# A nanobody interface with a bacterial YCII-related domain-containing protein

The target, a YCII-related domain-containing protein from bacteria: MENRTKSKFLVIYQDLNYDIPFTPELSDELTKKHVEHCRDLDSRGILFLCGPVMGEEKGMFILSAESLEEAEDCVNRDPFIINKCYKSYVINEIEEANAGNNYLLEKYLSGE

The starting nanobody, numbered sequentially along its chain: QVQLQESGGGLVQPGGSLRLSCAASGRIVGPLSVSWFRQAPGKEREFVAVAKVKTGSTFYADSVQGRFTVSRDDAKNTVYLQMNSLKPEDTAVYYCAIRELRWGMSYIDYWGQGTQVTVSA

All structures and effects on binding here are computed, so they are plausible estimates rather than measurements.

## The CDR3 loop

The first variant combines Met105Ser and Ser106Tyr in the binder's CDR3, and it is a far poorer predicted binder than the starting design, which serves as the template. There, Met105 lies against target Cys50, Gly51, Pro52, Gly59 and Phe61, while Ser106 hydrogen-bonds to target Thr31 and touches Phe80. The variant cannot be placed reliably on the target. Lost nonpolar contact at 105 or crowding at 106 could be responsible.

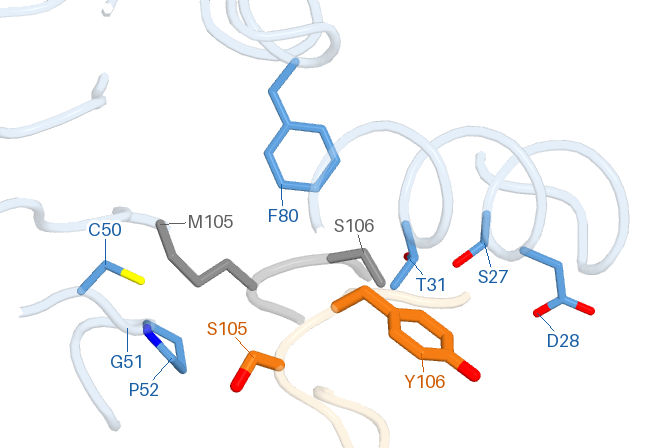
Met105Ser and Ser106Tyr near target Thr31, Pro52 and Phe80, with old side chains gray, new ones orange and target residues blue. Only one of the repeated predictions is pictured each time, with dashes for its possible hydrogen bonds; a bond that most other predictions lack is treated as absent in the text.

Ile108Ser, also in CDR3, underperforms badly in silico. The isoleucine rests against target Pro24, and with serine no dependable binding mode emerges. A small hydroxyl side chain is probably a poor partner for the nonpolar proline ring.

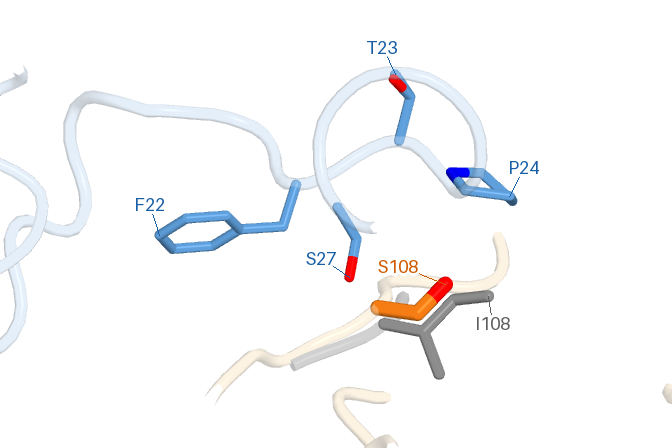
Ile108Ser beside target Phe22, Thr23, Pro24 and Ser27.

For Ile108Gln, the predicted effect is negative, though less severe. The complex is again uncertain. Glutamine has more carbon to offer target Pro24 than serine does, but both results suggest a preference for nonpolar bulk here.

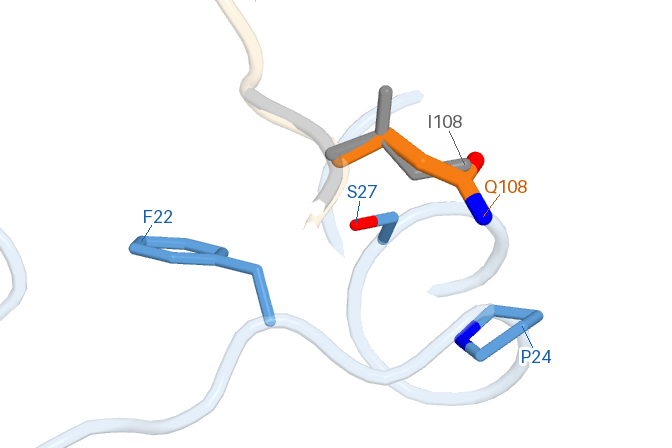
Ile108Gln beside target Phe22, Pro24 and Ser27.

Together, Arg99Ser, Arg102Lys and Gly104Glu are computed to be strongly unfavorable. In the template, Arg99 lies along target Leu16 and Phe22 and hydrogen-bonds to the Ile20 backbone. Binder Arg102 bonds to target Ser27 and forms a salt bridge with Asp28, while Gly104 only grazes the target. The variant has no trustworthy placement, and the blame cannot be divided among its edits.

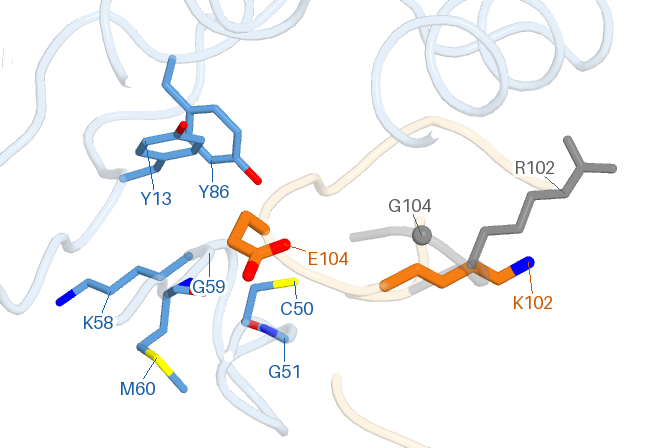
Gly104Glu and Arg102Lys, laid onto the template's pose, with target Tyr13, Cys50, Lys58 and Tyr86.

With Tyr107Trp, the nanobody is predicted to bind more weakly. Tyr107 sits among target Leu16, Phe22, Glu57 and Tyr86. Its side chain hydrogen-bonds to target Tyr86 and the Lys58 backbone, and its own backbone bonds to target Ser27. Tryptophan yields no well-defined complex, perhaps because its fused rings are too large for this pocket.

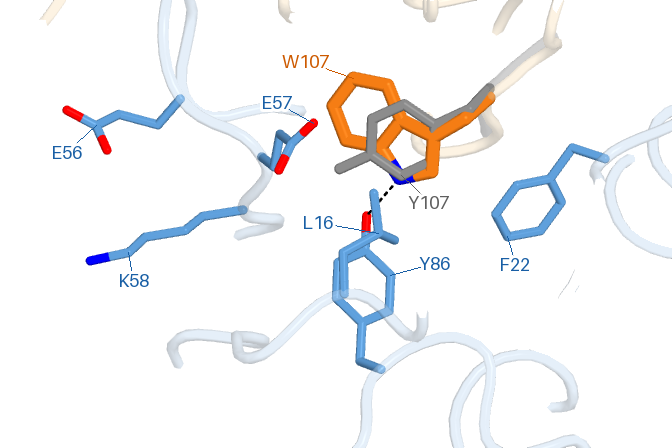
Tyr107Trp among target Leu16, Phe22, Glu57, Lys58 and Tyr86.

## The target's Asp28 helix and Glu56 loop

Arg102Tyr outperforms the template in silico and is carried forward. Arginine's hydrogen bond to target Ser27 and salt bridge with Asp28 give way to a tyrosine that lies against both residues and hydrogen-bonds to Asp28. Nearby, target Thr31 trades its bond with binder Ser106 for one with the Trp103 backbone. Covering the helix may be worth more than a charge pair, which must compete with water.

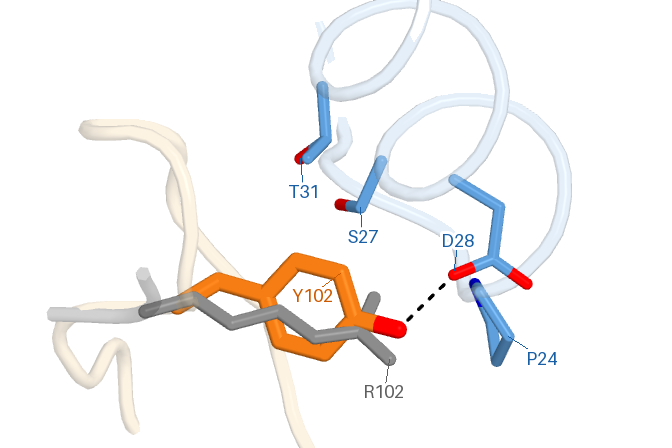
Arg102Tyr beside target Pro24, Ser27, Asp28 and Thr31.

Adding Leu101Arg and Trp103Asn gives a better predicted binder, which becomes the template. Leu101 touches target Pro52 and Met54, whereas arginine keeps the Pro52 contact and hydrogen-bonds to the backbone of target Glu56 and Lys58. Binder Asn103 retains the backbone bond to target Thr31 without tryptophan's packing. Arginine's long reach and hydrogen-bond donors suit backbone carbonyls and may explain the gain, although neither edit is tested alone.

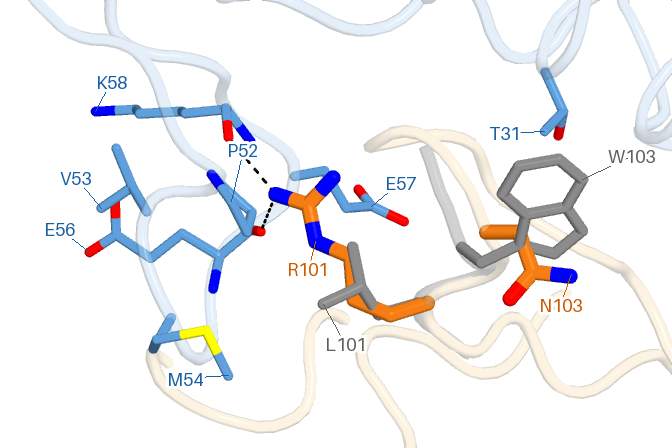
Leu101Arg and Trp103Asn with target Thr31, Pro52, Glu56 and Lys58.

## The target's Leu16 pocket and Pro52 surface

Val50Ile in CDR2, paired with Tyr107Leu, has a large negative predicted effect. Binder Val50 touches target Tyr18, and Tyr107 fills the pocket between target Leu16 and Tyr86. The variant's position on the target is unresolved. Leucine may fill that pocket poorly, but the added bulk at 50 could also contribute.

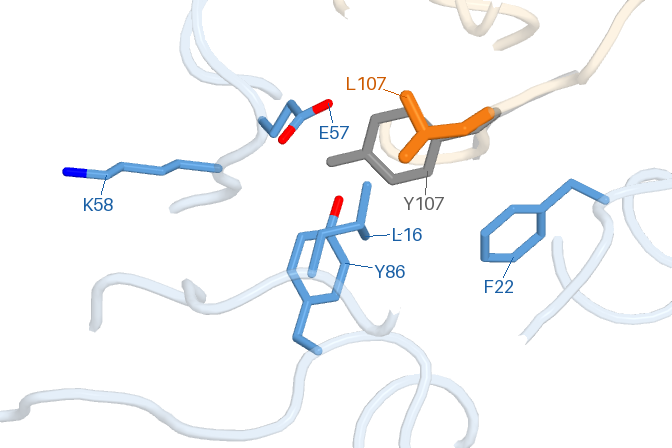
Tyr107Leu among target Leu16, Phe22, Glu57, Lys58 and Tyr86.

A variant with Gly30Asn, Met105Tyr and Tyr107Phe is predicted to bind more tightly, and all three edits enter the template. Asn30, in CDR1, makes no lasting target contact, like the glycine before it. Tyr105 keeps methionine's contacts with target His34 and Pro52 and exchanges Cys50, Gly51 and Phe61 for Val35 and Phe80. Phe107 preserves the ring's packing without the hydroxyl's hydrogen bonds, which therefore seem dispensable.

Elsewhere, binder Lys52 gains a salt bridge with target Glu57, while binder Tyr102 and Asn103 lose their bonds to the helix. No single edit can be credited.

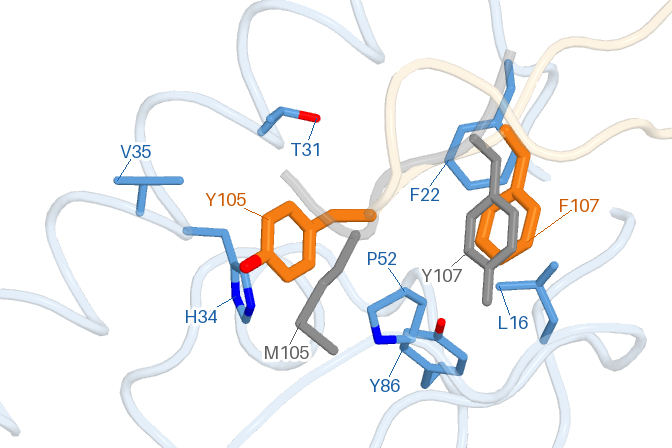
Met105Tyr and Tyr107Phe with target Leu16, Phe22, His34, Val35, Pro52 and Tyr86.

The combination of Arg101Asn, Tyr102Met and Asp109Glu underperforms in silico. Arg101 bonds to the backbone of target Val53, Glu56 and Lys58, whereas the shorter asparagine touches Met54 and bonds to the Gly55 backbone. Met102 gives up tyrosine's contacts with target Pro24 and Ser27. Glu109 keeps a side-chain bond to target Phe22 but loses the bond between their backbones. The whole binder shifts, bringing framework Phe37 and Arg45 against target Pro21, so the individual effects are hard to separate.

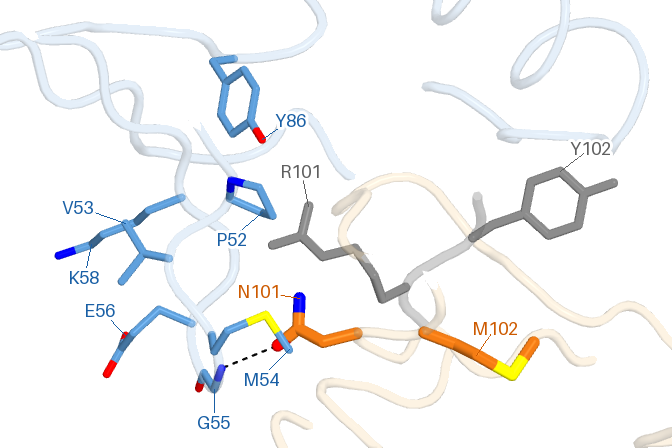
Arg101Asn and Tyr102Met with target Val53, Met54, Gly55, Glu56 and Lys58.

## Across the three CDR loops

Val29Pro in CDR1 and Ser57Glu in CDR2 are computed to be favorable together, and the template takes up both. Neither binder position holds a persistent contact with the target, before or after. Proline might stiffen CDR1, but the contacts do not explain the result.

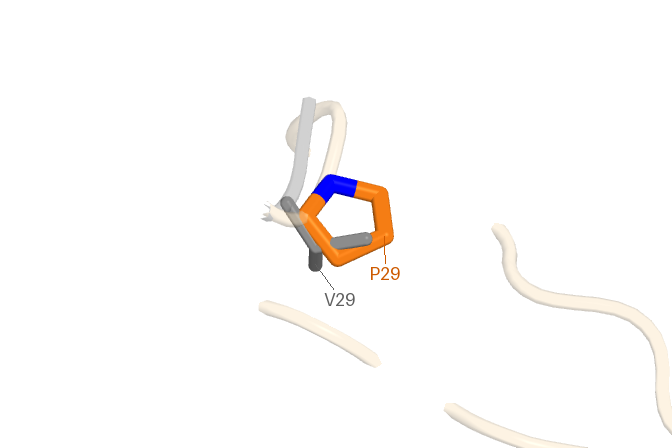
Val29Pro in the binder, with no target residue close enough to be drawn.

When Arg101Lys and Asp109Glu are combined in CDR3, the nanobody is predicted to bind much more weakly. In the template, Arg101 holds the backbone of target Val53, Glu56 and Lys58, and Asp109 hydrogen-bonds to that of target Phe22. Both edits preserve charge, yet the variant settles into no reliable arrangement. Geometry may matter more here: lysine lacks arginine's broad fan of donors, and glutamate carries its acid group one carbon farther out.

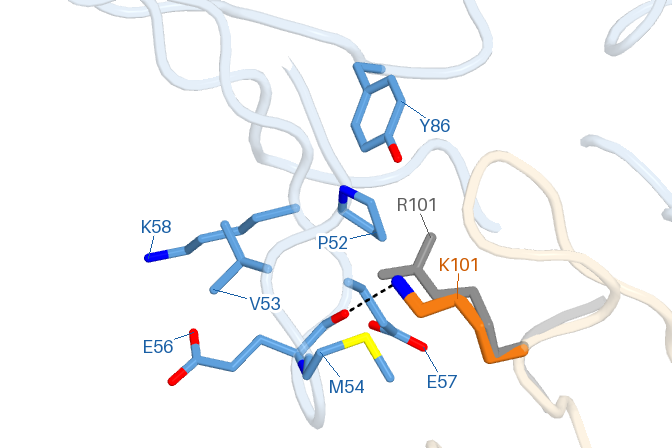
Arg101Lys beside target Pro52, Val53, Glu56 and Lys58.

Ser33Phe, Tyr102Ser and Gly104Ser make a much poorer predicted binder. In CDR1, Ser33 hydrogen-bonds to target Glu57, and phenylalanine replaces that bond with packing against Leu16, Tyr18 and Glu57. Binder Ser102 loses the helix contacts, while Ser104, like glycine, only brushes target Pro52. Binder Lys54 also loses its salt bridge with target Glu56. The new packing apparently cannot repay these losses.

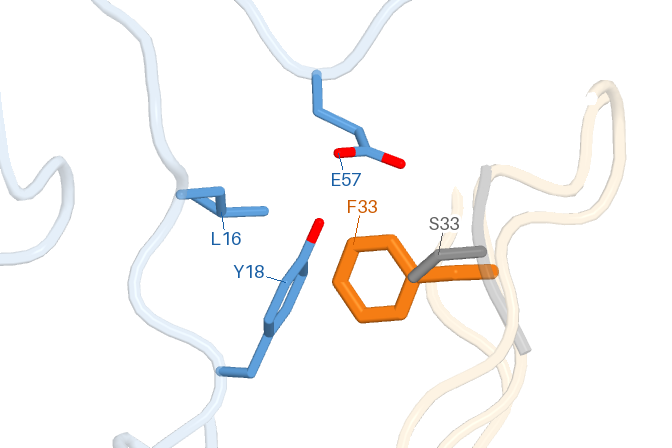
Ser33Phe beside target Leu16, Tyr18 and Glu57.

## Around target Tyr18, Phe22 and Tyr86

On its own, Phe107Val is predicted to weaken binding greatly. Valine still touches target Leu16 and Phe22 and keeps the backbone bond to Ser27, but it no longer reaches Glu57 or Tyr86. This isolated edit suggests that nonpolar character is not enough, and that the side chain must also span the pocket.

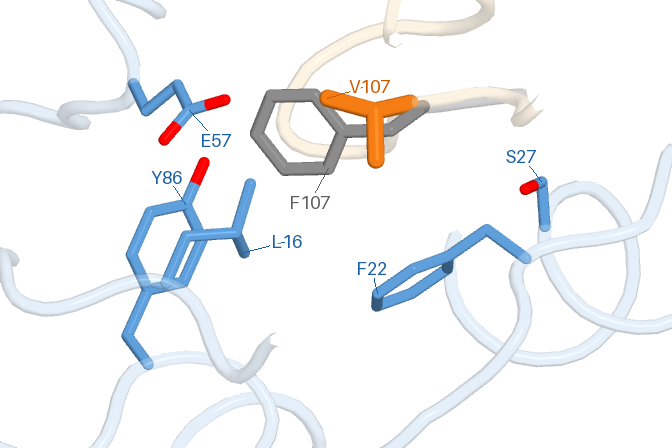
Phe107Val among target Leu16, Phe22, Ser27, Glu57 and Tyr86.

The predicted effect of Val50Trp with Phe107His is strongly negative. Trp50 contacts target Tyr18, as valine does. His107 keeps the contacts with target Leu16, Phe22 and Ser27 but loses Glu57 and Tyr86. Its smaller, more polar ring is probably an inadequate substitute for phenylalanine, though tryptophan may carry its own cost.

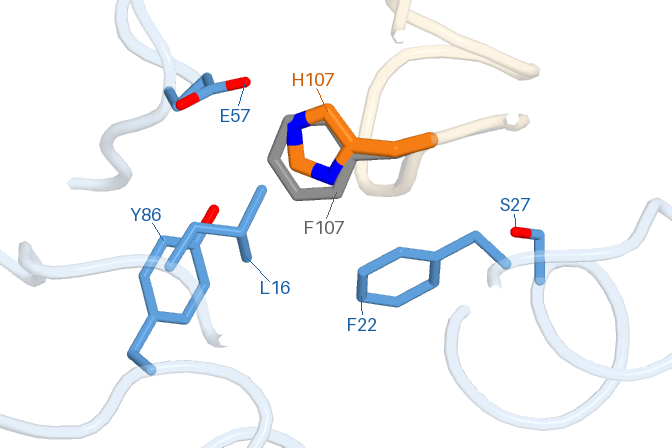
Phe107His among target Leu16, Phe22, Ser27, Glu57 and Tyr86.

Arg99Leu with Ile108Leu underperforms by a wide margin in silico. Arg99 lies against target Leu16 and Phe22 and bonds to the backbone of Asn17 and Ile20. Leucine's side chain cannot donate such bonds and touches target Glu57 instead. Binder residue 108 moves from target Pro24 to Phe22 as the nanobody shifts, and binder Ser33 loses its bond to target Glu57. Arginine may help fix the binder's orientation, but this pair does not isolate its role.

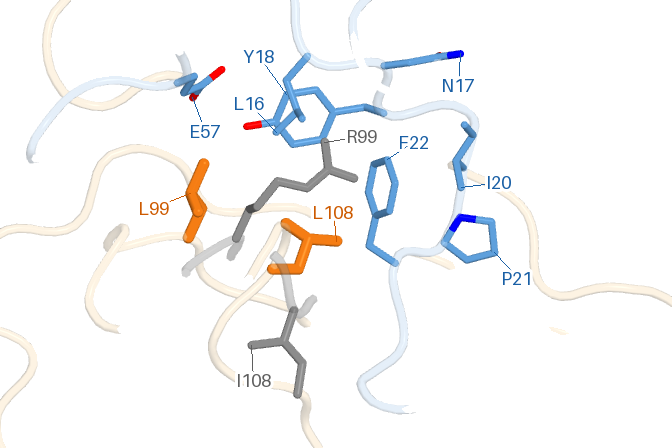
Arg99Leu and Ile108Leu with target Leu16, Asn17, Ile20, Phe22 and Glu57.

## The target's Gly55 loop and the adjoining pocket

Arg101Gly and Gly104Phe are computed to be highly unfavorable as a pair. Glycine gives up arginine's bonds to the backbone of target Val53, Glu56 and Lys58, and merely skims Met54 and Gly55. Phe104 turns a glancing contact with target Pro52 into packing, but the binder moves and its Arg99 loses the bond to target Asn17. The added ring seems unable to replace the polar anchoring, and may itself displace the loop.

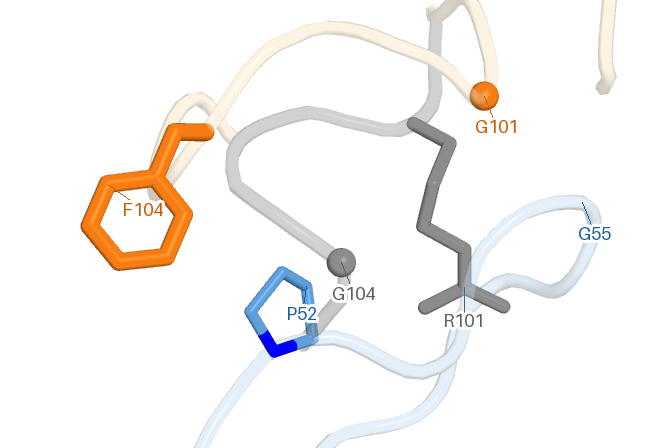
Arg101Gly and Gly104Phe near target Pro52 and Gly55, with the old binder laid onto the new pose.

With Leu32Lys in CDR1 and Val50Leu in CDR2, predicted binding is far weaker. Leu32 covers target Gly55, Glu56 and Glu57, whereas lysine touches only Glu57 and forms no salt bridge despite its charge. Leu50 still meets target Tyr18, but framework Phe37 and Phe47 lose contact with that ring, and binder Ser33 loses its bond to target Glu57. The larger residue at 50 may hold the tyrosine away from the framework.

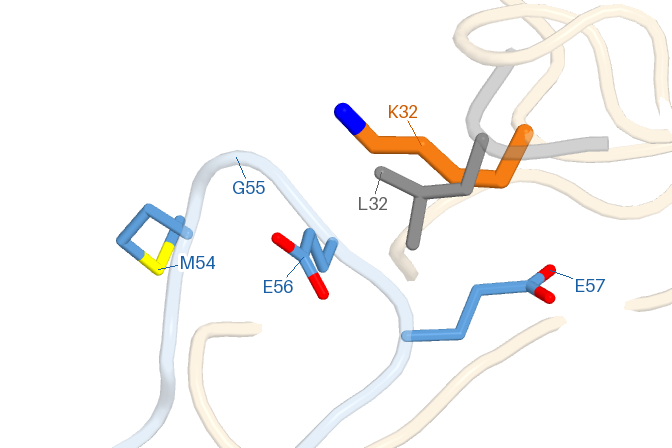
Leu32Lys beside target Met54, Gly55, Glu56 and Glu57.

Phe107Leu with Ile108Leu produces a far poorer predicted binder. Leu107 retains target Leu16, Phe22 and Ser27 but loses Glu57 and Tyr86, as valine and histidine do. Leu108 keeps target Pro24 and adds Thr23, while binder Arg99 and Arg101 lose their bonds to target Asn17 and Lys58, respectively. An underfilled pocket is a likely cause, though the edit at 108 cannot be cleared.

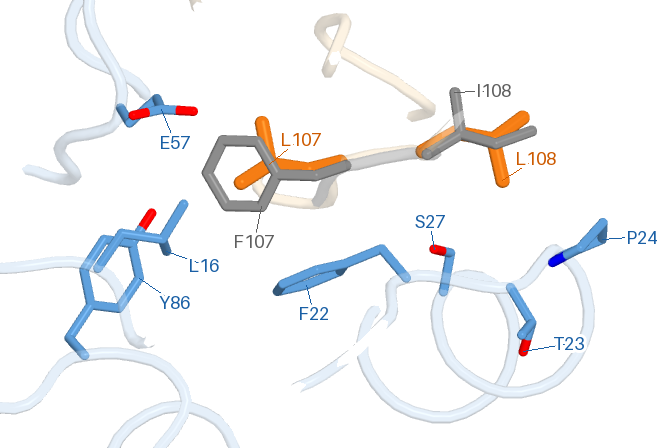
Phe107Leu and Ile108Leu with target Leu16, Phe22, Thr23, Pro24, Glu57 and Tyr86.

## The whole interface

The best design overall carries Val29Pro, Gly30Asn, Ser57Glu, Leu101Arg, Arg102Tyr, Trp103Asn, Met105Tyr and Tyr107Phe. It far outperforms the starting nanobody in silico, and its interface is modeled with confidence.

Its sequence: QVQLQESGGGLVQPGGSLRLSCAASGRIPNPLSVSWFRQAPGKEREFVAVAKVKTGETFYADSVQGRFTVSRDDAKNTVYLQMNSLKPEDTAVYYCAIRERYNGYSFIDYWGQGTQVTVSA

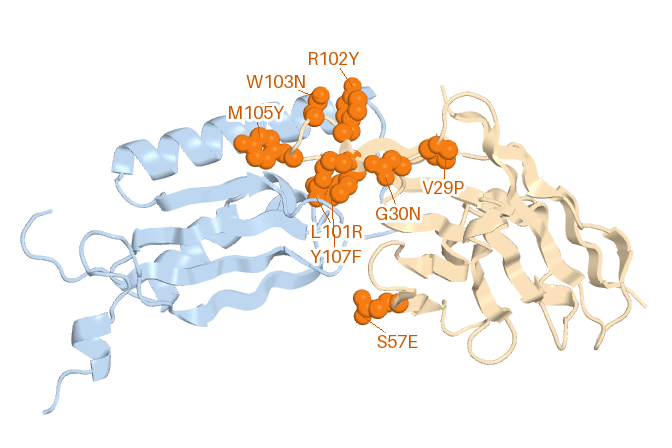
The final complex, with the target pale blue, the binder pale orange and side chains that differ from the start as orange spheres.

The predictions favor a binder whose CDR3 carries most of the interface. Position 107 does best with a six-membered aromatic ring reaching from target Leu16 and Phe22 to Glu57 and Tyr86. Along the target helix, the favored binder residues are tyrosine at 102 and isoleucine at 108, with tyrosine at 105 supported only in combination. Arginines at 99 and 101 and aspartate at 109 hold the backbone of the target's loops, although their evidence also comes from combined edits.

Outside CDR3, the favored design keeps Leu32, Ser33 and Lys54 against the target's acidic loop, and Phe37, Phe47 and Val50 around target Tyr18. The predictions argue against polar residues at binder position 108, and against tryptophan or side chains smaller than phenylalanine at 107. Less directly, they discourage replacing either arginine or adding bulk at binder positions 33, 50, 104 and 106.